The target is a peptidoglycan binding-like domain-containing protein from Pseudomonas.

Target sequence: MQQPYYTTPYLLSDALASRQGVALVVCVQKALAEREYYTGEIDGIVGQETETALFLFQMDLELNITGSINSATLEKLNIDTPEWFSQ

Starting nanobody, numbered sequentially along the chain: EVQLVESGGGVVQPGGSLRLSCAASGFTVGSHTMYWYRQAAGIERELIASILSDGTTLYVKSVKGRFTISRDNSENTMYLQMNSLRAEDTGLYYCATRPNRYSYFQPDYHWGQGTLVTVSS

Co-folded model of the target and the binder:
């Protein structure tokens, strides 16, 4: 996997991904799969298939379209927004 | 170093067409997801189109059928063909990219400088 980005030093270390972040992405992938938006691997990694599924879900639900996980999307997926999550 | 340079913006009448270019360096455009965003005055940037590394294209409803995202890997350049332009398409258009996969959900984008599109009579 490519280490992506020149961000704050703390975000660069997030390329090692906390267990909490992986668990959230897994929950999102499962929820998108239940709704037939996602057919990829449930791996806790946001790849092209997860981004596409998020994009299409957000468009169908008339959310702000980002292709990314955010609190409005979690709410529509019936996933409780974790306290550590601020998007 | 990743760099993105947009060009092709200008002033056009409603119903007209423009083709934007995004010249990339420091990576191969076909190896990343590439995006077009736009920003109208006083509004946050909004995603309008994506082209994934496998060639899949995605469009928001407001531009679908009017805009076409494409790329030319031999020129390392992405394009946005904009047809049937409307006043609400006025804004600063950015290309952007990030890696195809990430293990956390907020990698920073690499952004171009933007190219201004003005649709007015």
């Amino acid at each position: 996997m490519q280490q992506p980005y020149y961000t704050t030093p703390y975000l660069l270390s997030d390329a090692l991904a906390s267990r909490q972040g992986v668990a959230l992405v897994v929950c999102v992938q499962k929820a998108l799969a239940e709704r037939e938006y996602y057919t990829g691997e449930i791996d806790g990694i946001v790849g092209q298939e997860t981004e596409t599924a998020l994009f299409l879900f957000q468009m169908d639900l008339e959310l702000n379209i980002t292709g990314s996980i955010n609190s409005a999307t979690l709410e529509k997926l019936n996933i409780d927004t974790p306290e550590w999550f601020s998007q | 170093e990743v760099q993105l340079v947009e060009s092709g913006g200008g002033v056009v009448q409603p119903g007209g067409s423009l083709r934007l270019s995004c010249a990339a360096s420091g990576f191969t455009v076909g190896s990343h997801t590439m995006y077009w965003y736009r920003q109208a005055a006083g509004i946050e940037r909004e995603l309008i189109a994506s082209i994934l590394s496998d060639g899949t294209t995605l469009y928001v409803k407001s531009v679908k059928g009017r805009f076409t995202i494409s790329r030319d890997n031999s020129e390392n350049t992405m394009y946005l063909q904009m047809n049937s332009l409307r006043a609400e398409d006025t804004g600063l258009y950015y290309c952007a990219t990030r890696p195809n996969r990430y293990s956390y959900f907020q990698p920073d984008y690499h952004w171009g400088q933007g190219t201004l599109v003005t649709v007015s009579s």

All structures and outcomes here are computed predictions, and none has been measured in an experiment.

## Mutant 1: N100E and Y104V

Both substitutions fall in the binder's CDR3, where N100 grazes target V46, G47 and Q48, and Y104 has no consistent partner. Predicted binding is reduced, so the starting design remains the incumbent. The mutant cannot be placed reliably on the target, and the effects of the two substitutions cannot be separated.

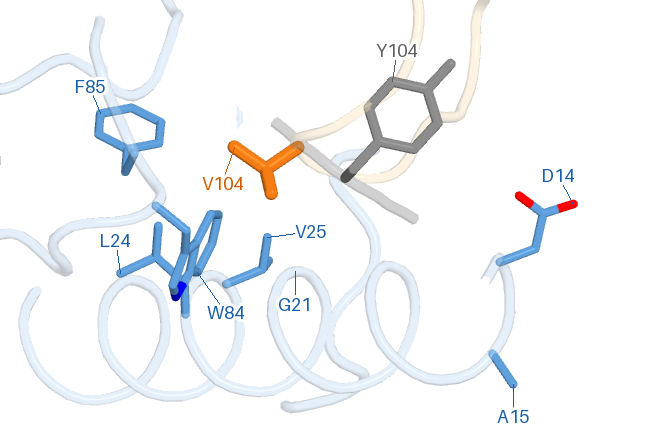
Y104V, with the old side chain in gray, the new one in orange, and target residues including G21, L24, W84 and F85 in blue. The close-ups each come from a single predicted structure, whose polar contacts are dashed; the description keeps to bonds found in a majority of the models.

## Mutant 2: Y102M

In CDR3, Y102 rests against target V46, and their backbones share a hydrogen bond. With methionine, the modelled interaction gets much weaker. No dependable pose emerges. Methionine retains the backbone groups, which suggests that the tyrosine side chain helps hold them in register.

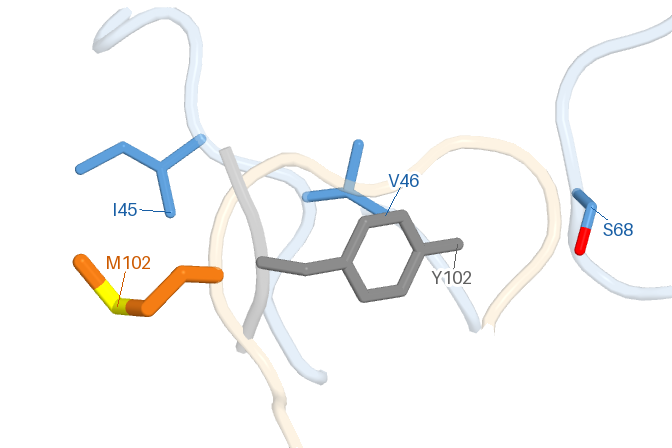
Y102M with target I45, V46 and S68.

## Mutant 3: T33L

Leucine replaces CDR1 residue T33, which lightly contacts target Q48 and E51. The mutant comes out behind in the prediction. Its placement is uncertain, but a larger, purely hydrophobic side chain may fit poorly beside these polar groups.

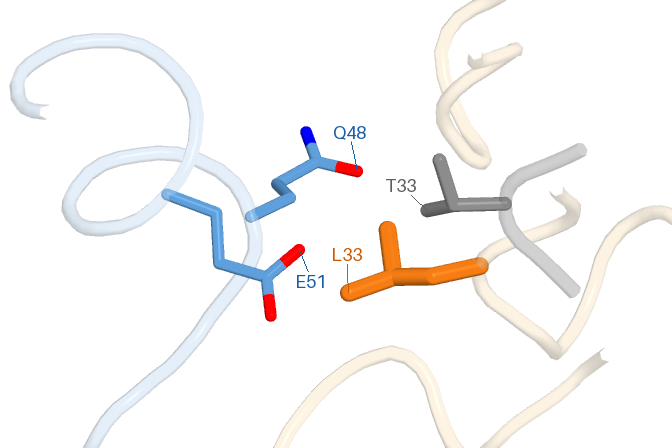
T33L with target Q48 and E51.

## Mutant 4: P99A

P99 of CDR3 lies against target P4 and Y5. Alanine here is strongly disfavored by the calculation. The complex is poorly defined, perhaps because the proline ring both supplies contact surface and restricts the loop's backbone.

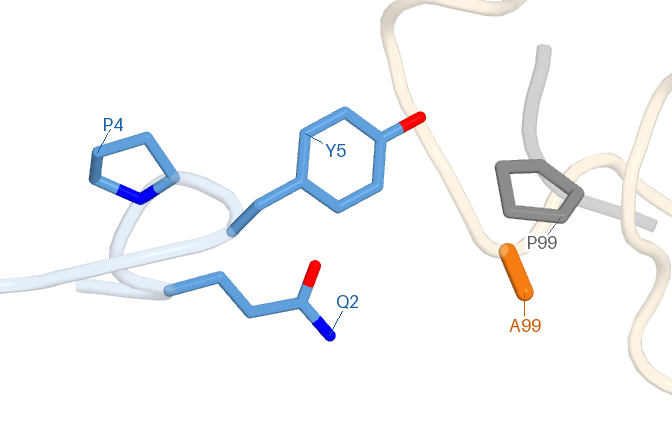
P99A with target Q2, P4 and Y5.

## Mutant 5: L58Y

The CDR2 residue L58 sits against target T52 and F55. Changing it to tyrosine is expected to reduce affinity. There is no trustworthy pose to inspect, though a rigid ring with a polar tip may suit this helical surface less well than leucine.

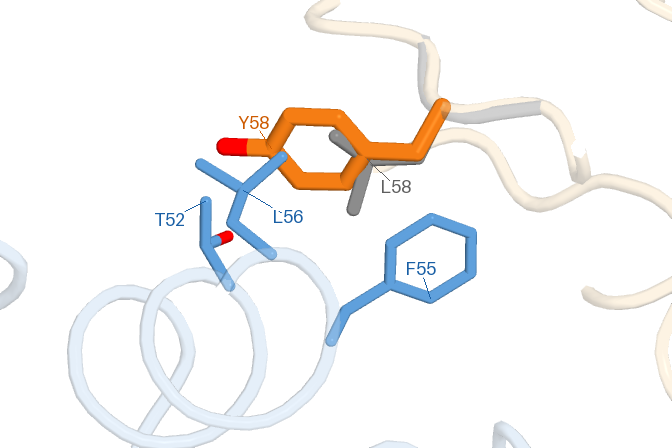
L58Y laid onto the earlier design's pose, with target T52, F55 and L56.

## Mutant 6: N100D and R101D

Aspartates replace two CDR3 neighbors: N100, which skims target V46 to Q48, and R101, which forms a salt bridge with target D43 and leans on I45. Predicted binding is sharply reduced. The new contacts are unresolved. Repulsion between binder D101 and target D43 is plausible, but N100D could also contribute.

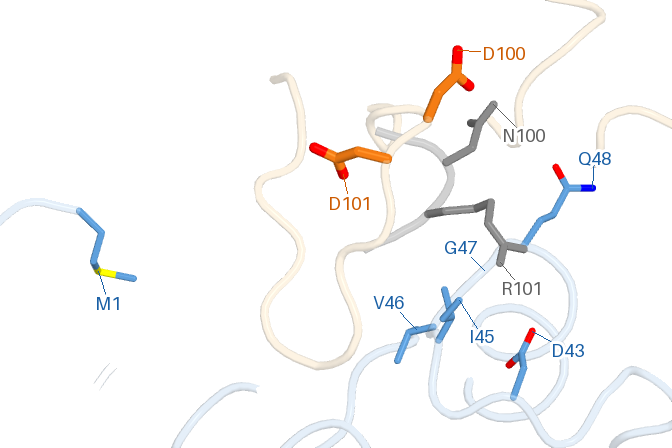
R101D and N100D with target D43, I45, V46 and Q48.

## Mutant 7: D54S and S103D

This pair removes an acid from CDR2 and adds one to CDR3. D54 has only marginal contact with target Q48, as does S103 with target G44. The mutant falls far behind in the prediction. It has no reliable pose, and such faint original contacts do not explain the loss.

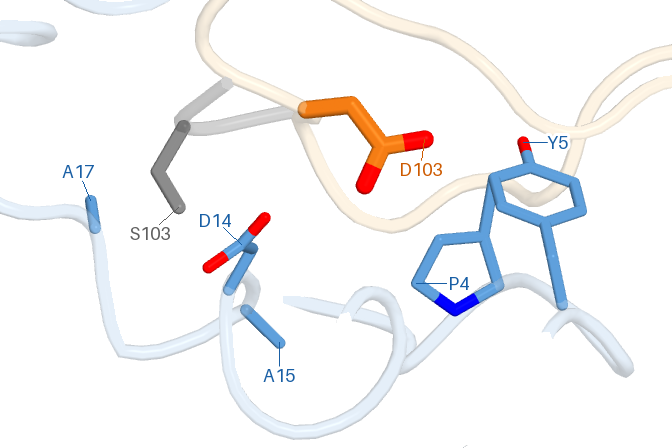
S103D laid onto the earlier design's pose, with target P4, Y5, D14, A15 and A17.

## Mutant 8: R98K

R98 in CDR3 makes a salt bridge to target E51 and a hydrogen bond to target S68. Lysine is favored by the calculation, and this mutant becomes the incumbent. K98 keeps the salt bridge but not the S68 bond, the binder shifts, and its framework L47 leaves target T66. The smaller cationic group may allow a better overall seating while preserving the charge pair.

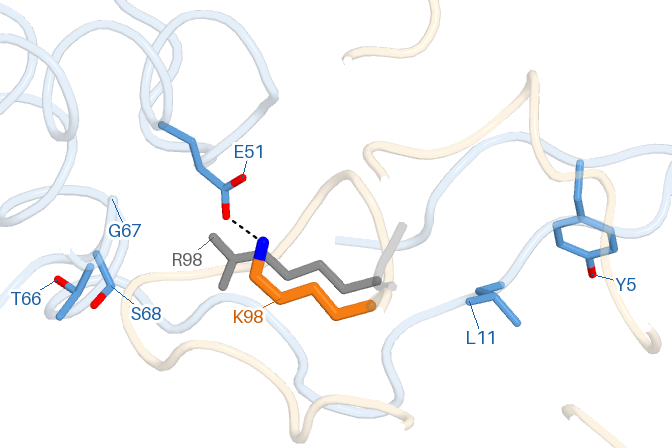
R98K with target E51, T66, G67 and S68.

## Mutant 9: P99I

In the new incumbent, CDR3 residue P99 contacts target L11, L12 and S13. Isoleucine makes the modelled interaction much weaker. I99 finds no stable partner and the pose moves. Binder V60, N100 and R101 lose their packing against target F55, Q48 and I45, respectively, although binder L47, Y104 and F105 gain contacts. Since both alanine and isoleucine fare badly, proline's backbone constraint probably matters more than its bulk.

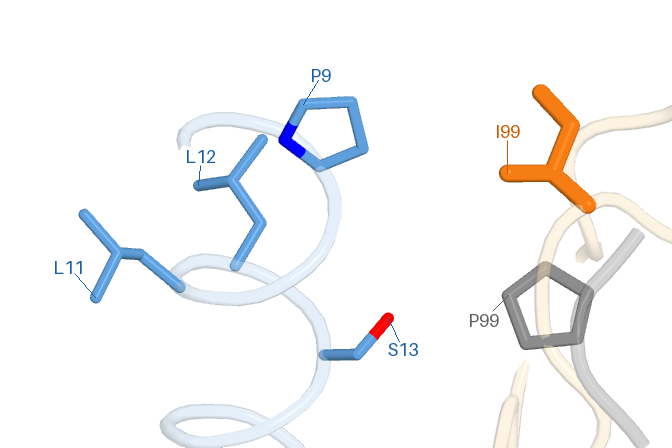
P99I with target P9, L11, L12 and S13.

## Mutant 10: Y109W

Y109, late in CDR3, only brushes target T66. Tryptophan is expected to reduce affinity substantially. No convincing complex results, and the small original contact offers little explanation. The larger ring might disturb the base of the loop.

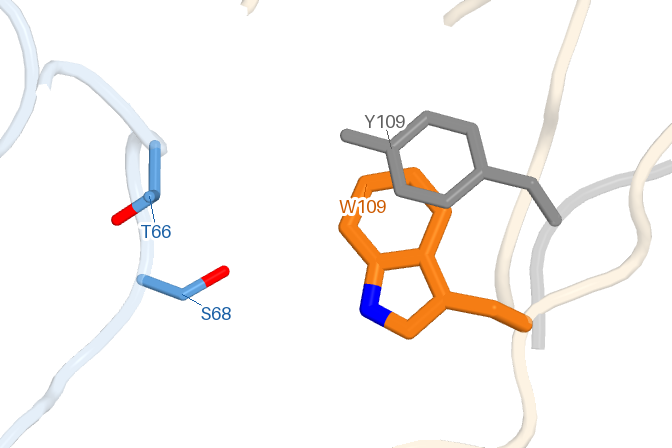
Y109W with target T66 and S68.

## Mutant 11: S31G

S31 in CDR1 touches target Y10. With glycine, predicted binding is greatly reduced. That contact disappears and the binder repositions: its N100 leaves target Q48 and its Y104 leaves G21 and W84, while its F105 reaches W84 and F85 and its L47 regains T66. The missing side chain or added flexibility in CDR1 could be responsible.

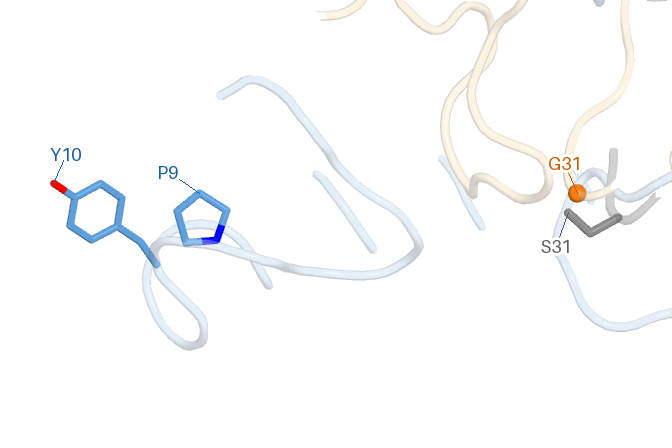
S31G with target P9 and Y10.

## Mutant 12: S53T

The CDR2 residue S53 hydrogen-bonds to target Q48 through both backbone and side chain. Threonine comes out ahead in the prediction and joins R98K in the incumbent. T53 keeps a side-chain hydrogen bond and adds packing against Q48, although the backbone bond and binder N100's packing there are lost. The extra methyl likely improves the fit without sacrificing the hydroxyl.

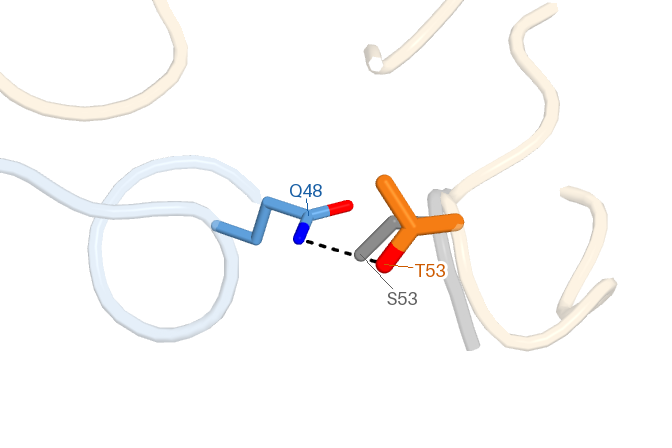
S53T with target Q48.

## Mutant 13: K98R and N100D

In CDR3, K98, salt-bridged to target E51, reverts to arginine, while N100, at the fringe of target V46 to Q48, becomes aspartate. The calculation strongly disfavors the pair. No clear pose is available. The result agrees with the earlier preference for lysine and with the other losses involving an acid at binder position 100, but isolates neither.

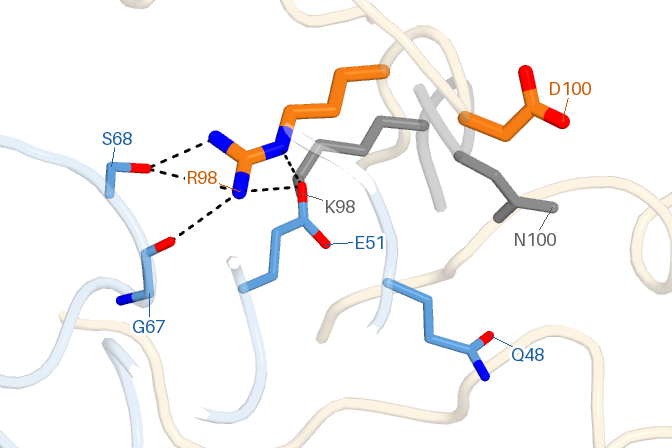
K98R and N100D with target Q48, E51, G67 and S68.

## Mutant 14: Y102R

Besides its packing and backbone bond with target V46, CDR3's Y102 now touches and hydrogen-bonds to target E51. Arginine leaves the modelled interaction far weaker. Its contacts cannot be assigned, but a positive charge that could in principle pair with E51 seems a poor exchange for the phenol ring.

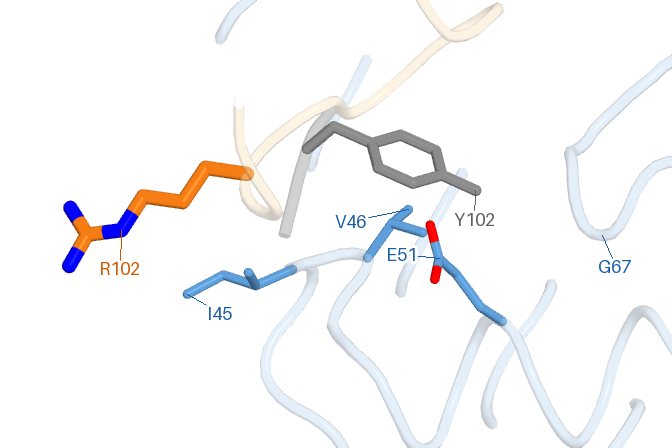
Y102R with target I45, V46, E51 and G67.

## Mutant 15: L58Y and Y104L

L58 in CDR2 meets target T52 and F55, and Y104 in CDR3 now lies against target G21, W84 and F85. Together the substitutions are expected to reduce affinity greatly. The binding geometry is uncertain. L58Y was already unfavorable alone, so the loss cannot be pinned on leucine at 104.

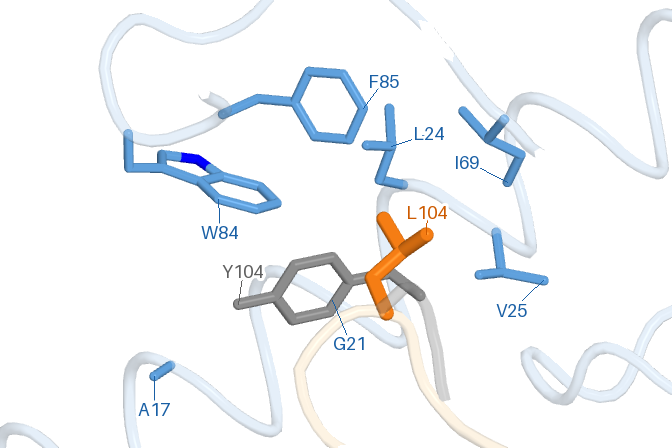
Y104L with target G21, L24, V25, I69, W84 and F85.

## Mutant 16: L52Y and S103F

Aromatic rings replace CDR2's L52, which contacts target Q48, and CDR3's S103, which skirts target G21, V22, V25 and V46. This mutant comes out far behind in the prediction. Y52 keeps the Q48 contact and hydrogen-bonds to target E51, while F103 meets target V22 and I45. The pose shifts, and binder T33 and T53 lose their hydrogen bonds to Q48. New bonds from binder E44 to target N64 and from binder D54 to Q48 apparently do not compensate.

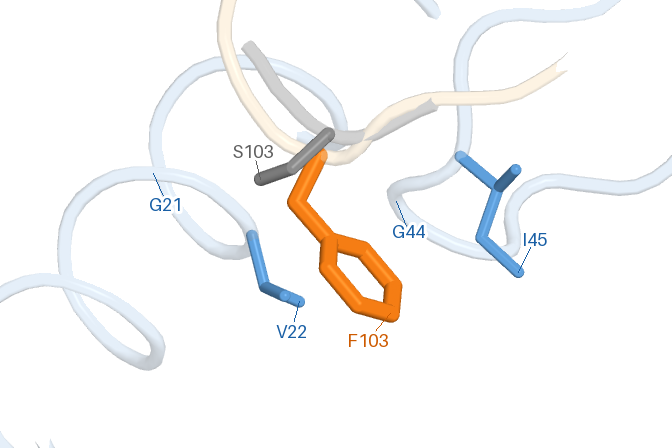
S103F with target G21, V22, G44 and I45.

## Mutant 17: Y104V and Q106D

Within CDR3, Y104 contacts target G21, W84 and F85, and Q106 touches and hydrogen-bonds to target S68. Predicted binding is improved, and both substitutions enter the incumbent.

V104 keeps the tyrosine's partners and adds target L24, V25 and I69. Binder F105 settles against W84 and F85, and binder L47 returns to target T66. D106 maintains the S68 bond, despite lying near the like charge of target E51. Compact valine may nest better in this hydrophobic patch, but neither substitution is tested alone. Y104V also appears in the disfavored mutant 1, so its companion substitution or the background seems to matter.

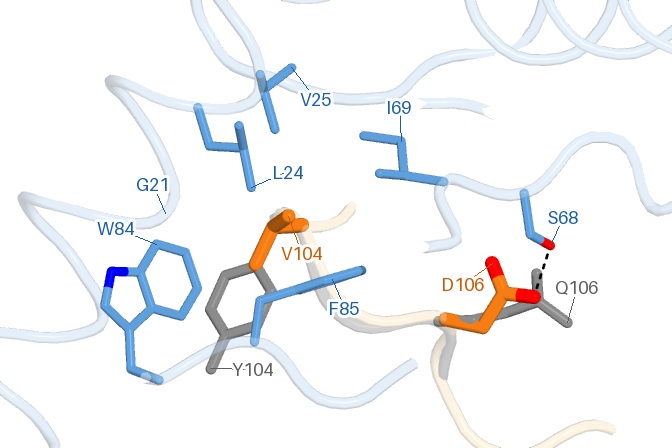
Y104V and Q106D with target L24, V25, S68, I69, W84 and F85.

## Mutant 18: Y102M and D106T

In CDR3, Y102 engages target V46 and E51, while D106 bonds to target S68 close to E51. Replacing both makes the modelled interaction much weaker. The mutant has no well-defined pose. Y102M alone was very costly, which could mask any relief from removing the acid.

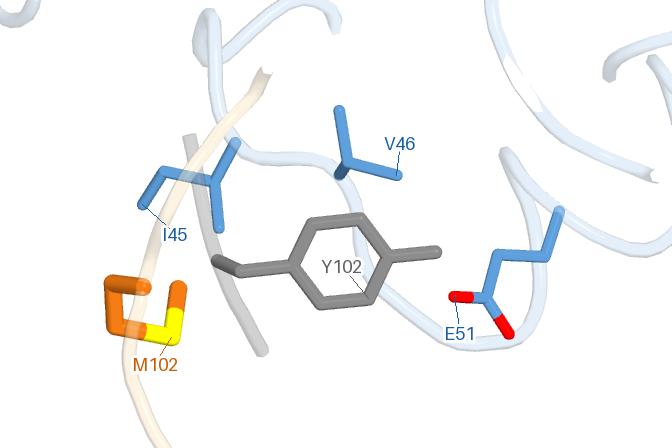
Y102M with target I45, V46 and E51.

## Mutant 19: Y102T

Threonine offers a hydroxyl on a shorter side chain at CDR3 position 102, where tyrosine packs and hydrogen-bonds with target V46 and E51. It is heavily disfavored by the calculation. The new contacts remain unknown, but threonine probably lacks both the reach and the flat surface of tyrosine.

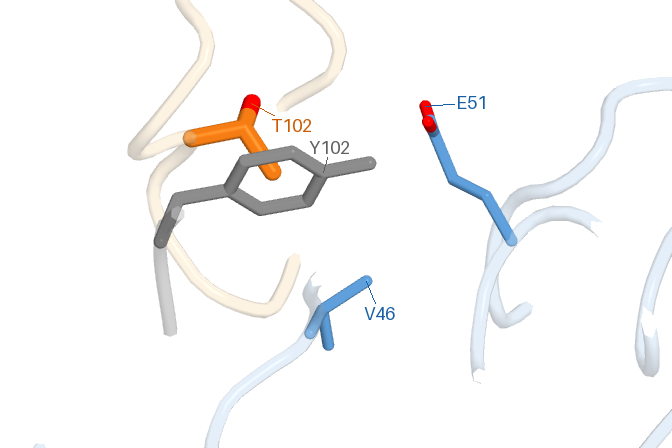
Y102T with target V46 and E51.

## The final design

Mutant 17 is the best overall. It carries S53T, R98K, Y104V and Q106D, comes out far ahead of the start in the prediction, and has a confidently modelled interface.

Final sequence: EVQLVESGGGVVQPGGSLRLSCAASGFTVGSHTMYWYRQAAGIERELIASILTDGTTLYVKSVKGRFTISRDNSENTMYLQMNSLRAEDTGLYYCATKPNRYSVFDPDYHWGQGTLVTVSS

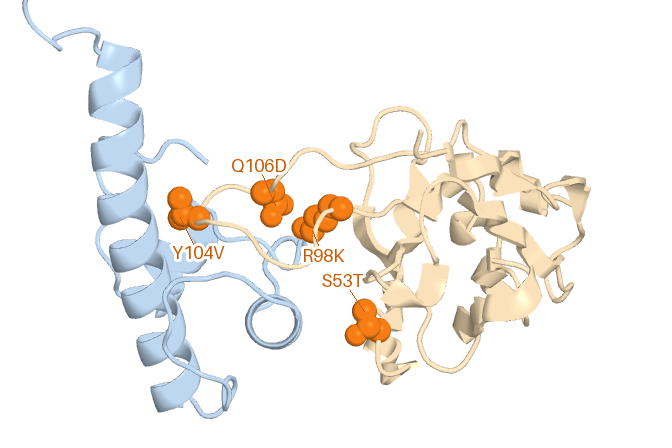
The final complex, with the target in pale blue, the binder in pale orange, and side chains that differ from the start as orange spheres.

## What the predictions favor

Around target Q48 and E51, the predictions favor closely fitted polar groups. Binder T33 and T53 hydrogen-bond to Q48, with L52 alongside, while binder Y35, K98 and Y102 engage E51. Single substitutions support threonine over serine at 53 and lysine over arginine at 98. Position 102, which also pairs with the backbone of target V46, strongly prefers tyrosine to methionine, arginine or threonine.

Hydrophobic surfaces take nonpolar partners. Binder V104 occupies the patch formed by target G21, L24, V25, I69, W84 and F85, with binder F105 beside it, though valine is favored only in a design that also has D106 bonding to target S68. Binder L47, L58 and V60 surround target F55.

The calculations argue against replacing binder P99 or introducing G31, L33, Y58 or W109. Acids at binder positions 100, 101 and 103, and aromatics at 52 and 103, appear only in disfavored pairs, so those warnings are less certain. Added contacts bring no predicted benefit in the mutant that pulls the binder's threonines away from target Q48.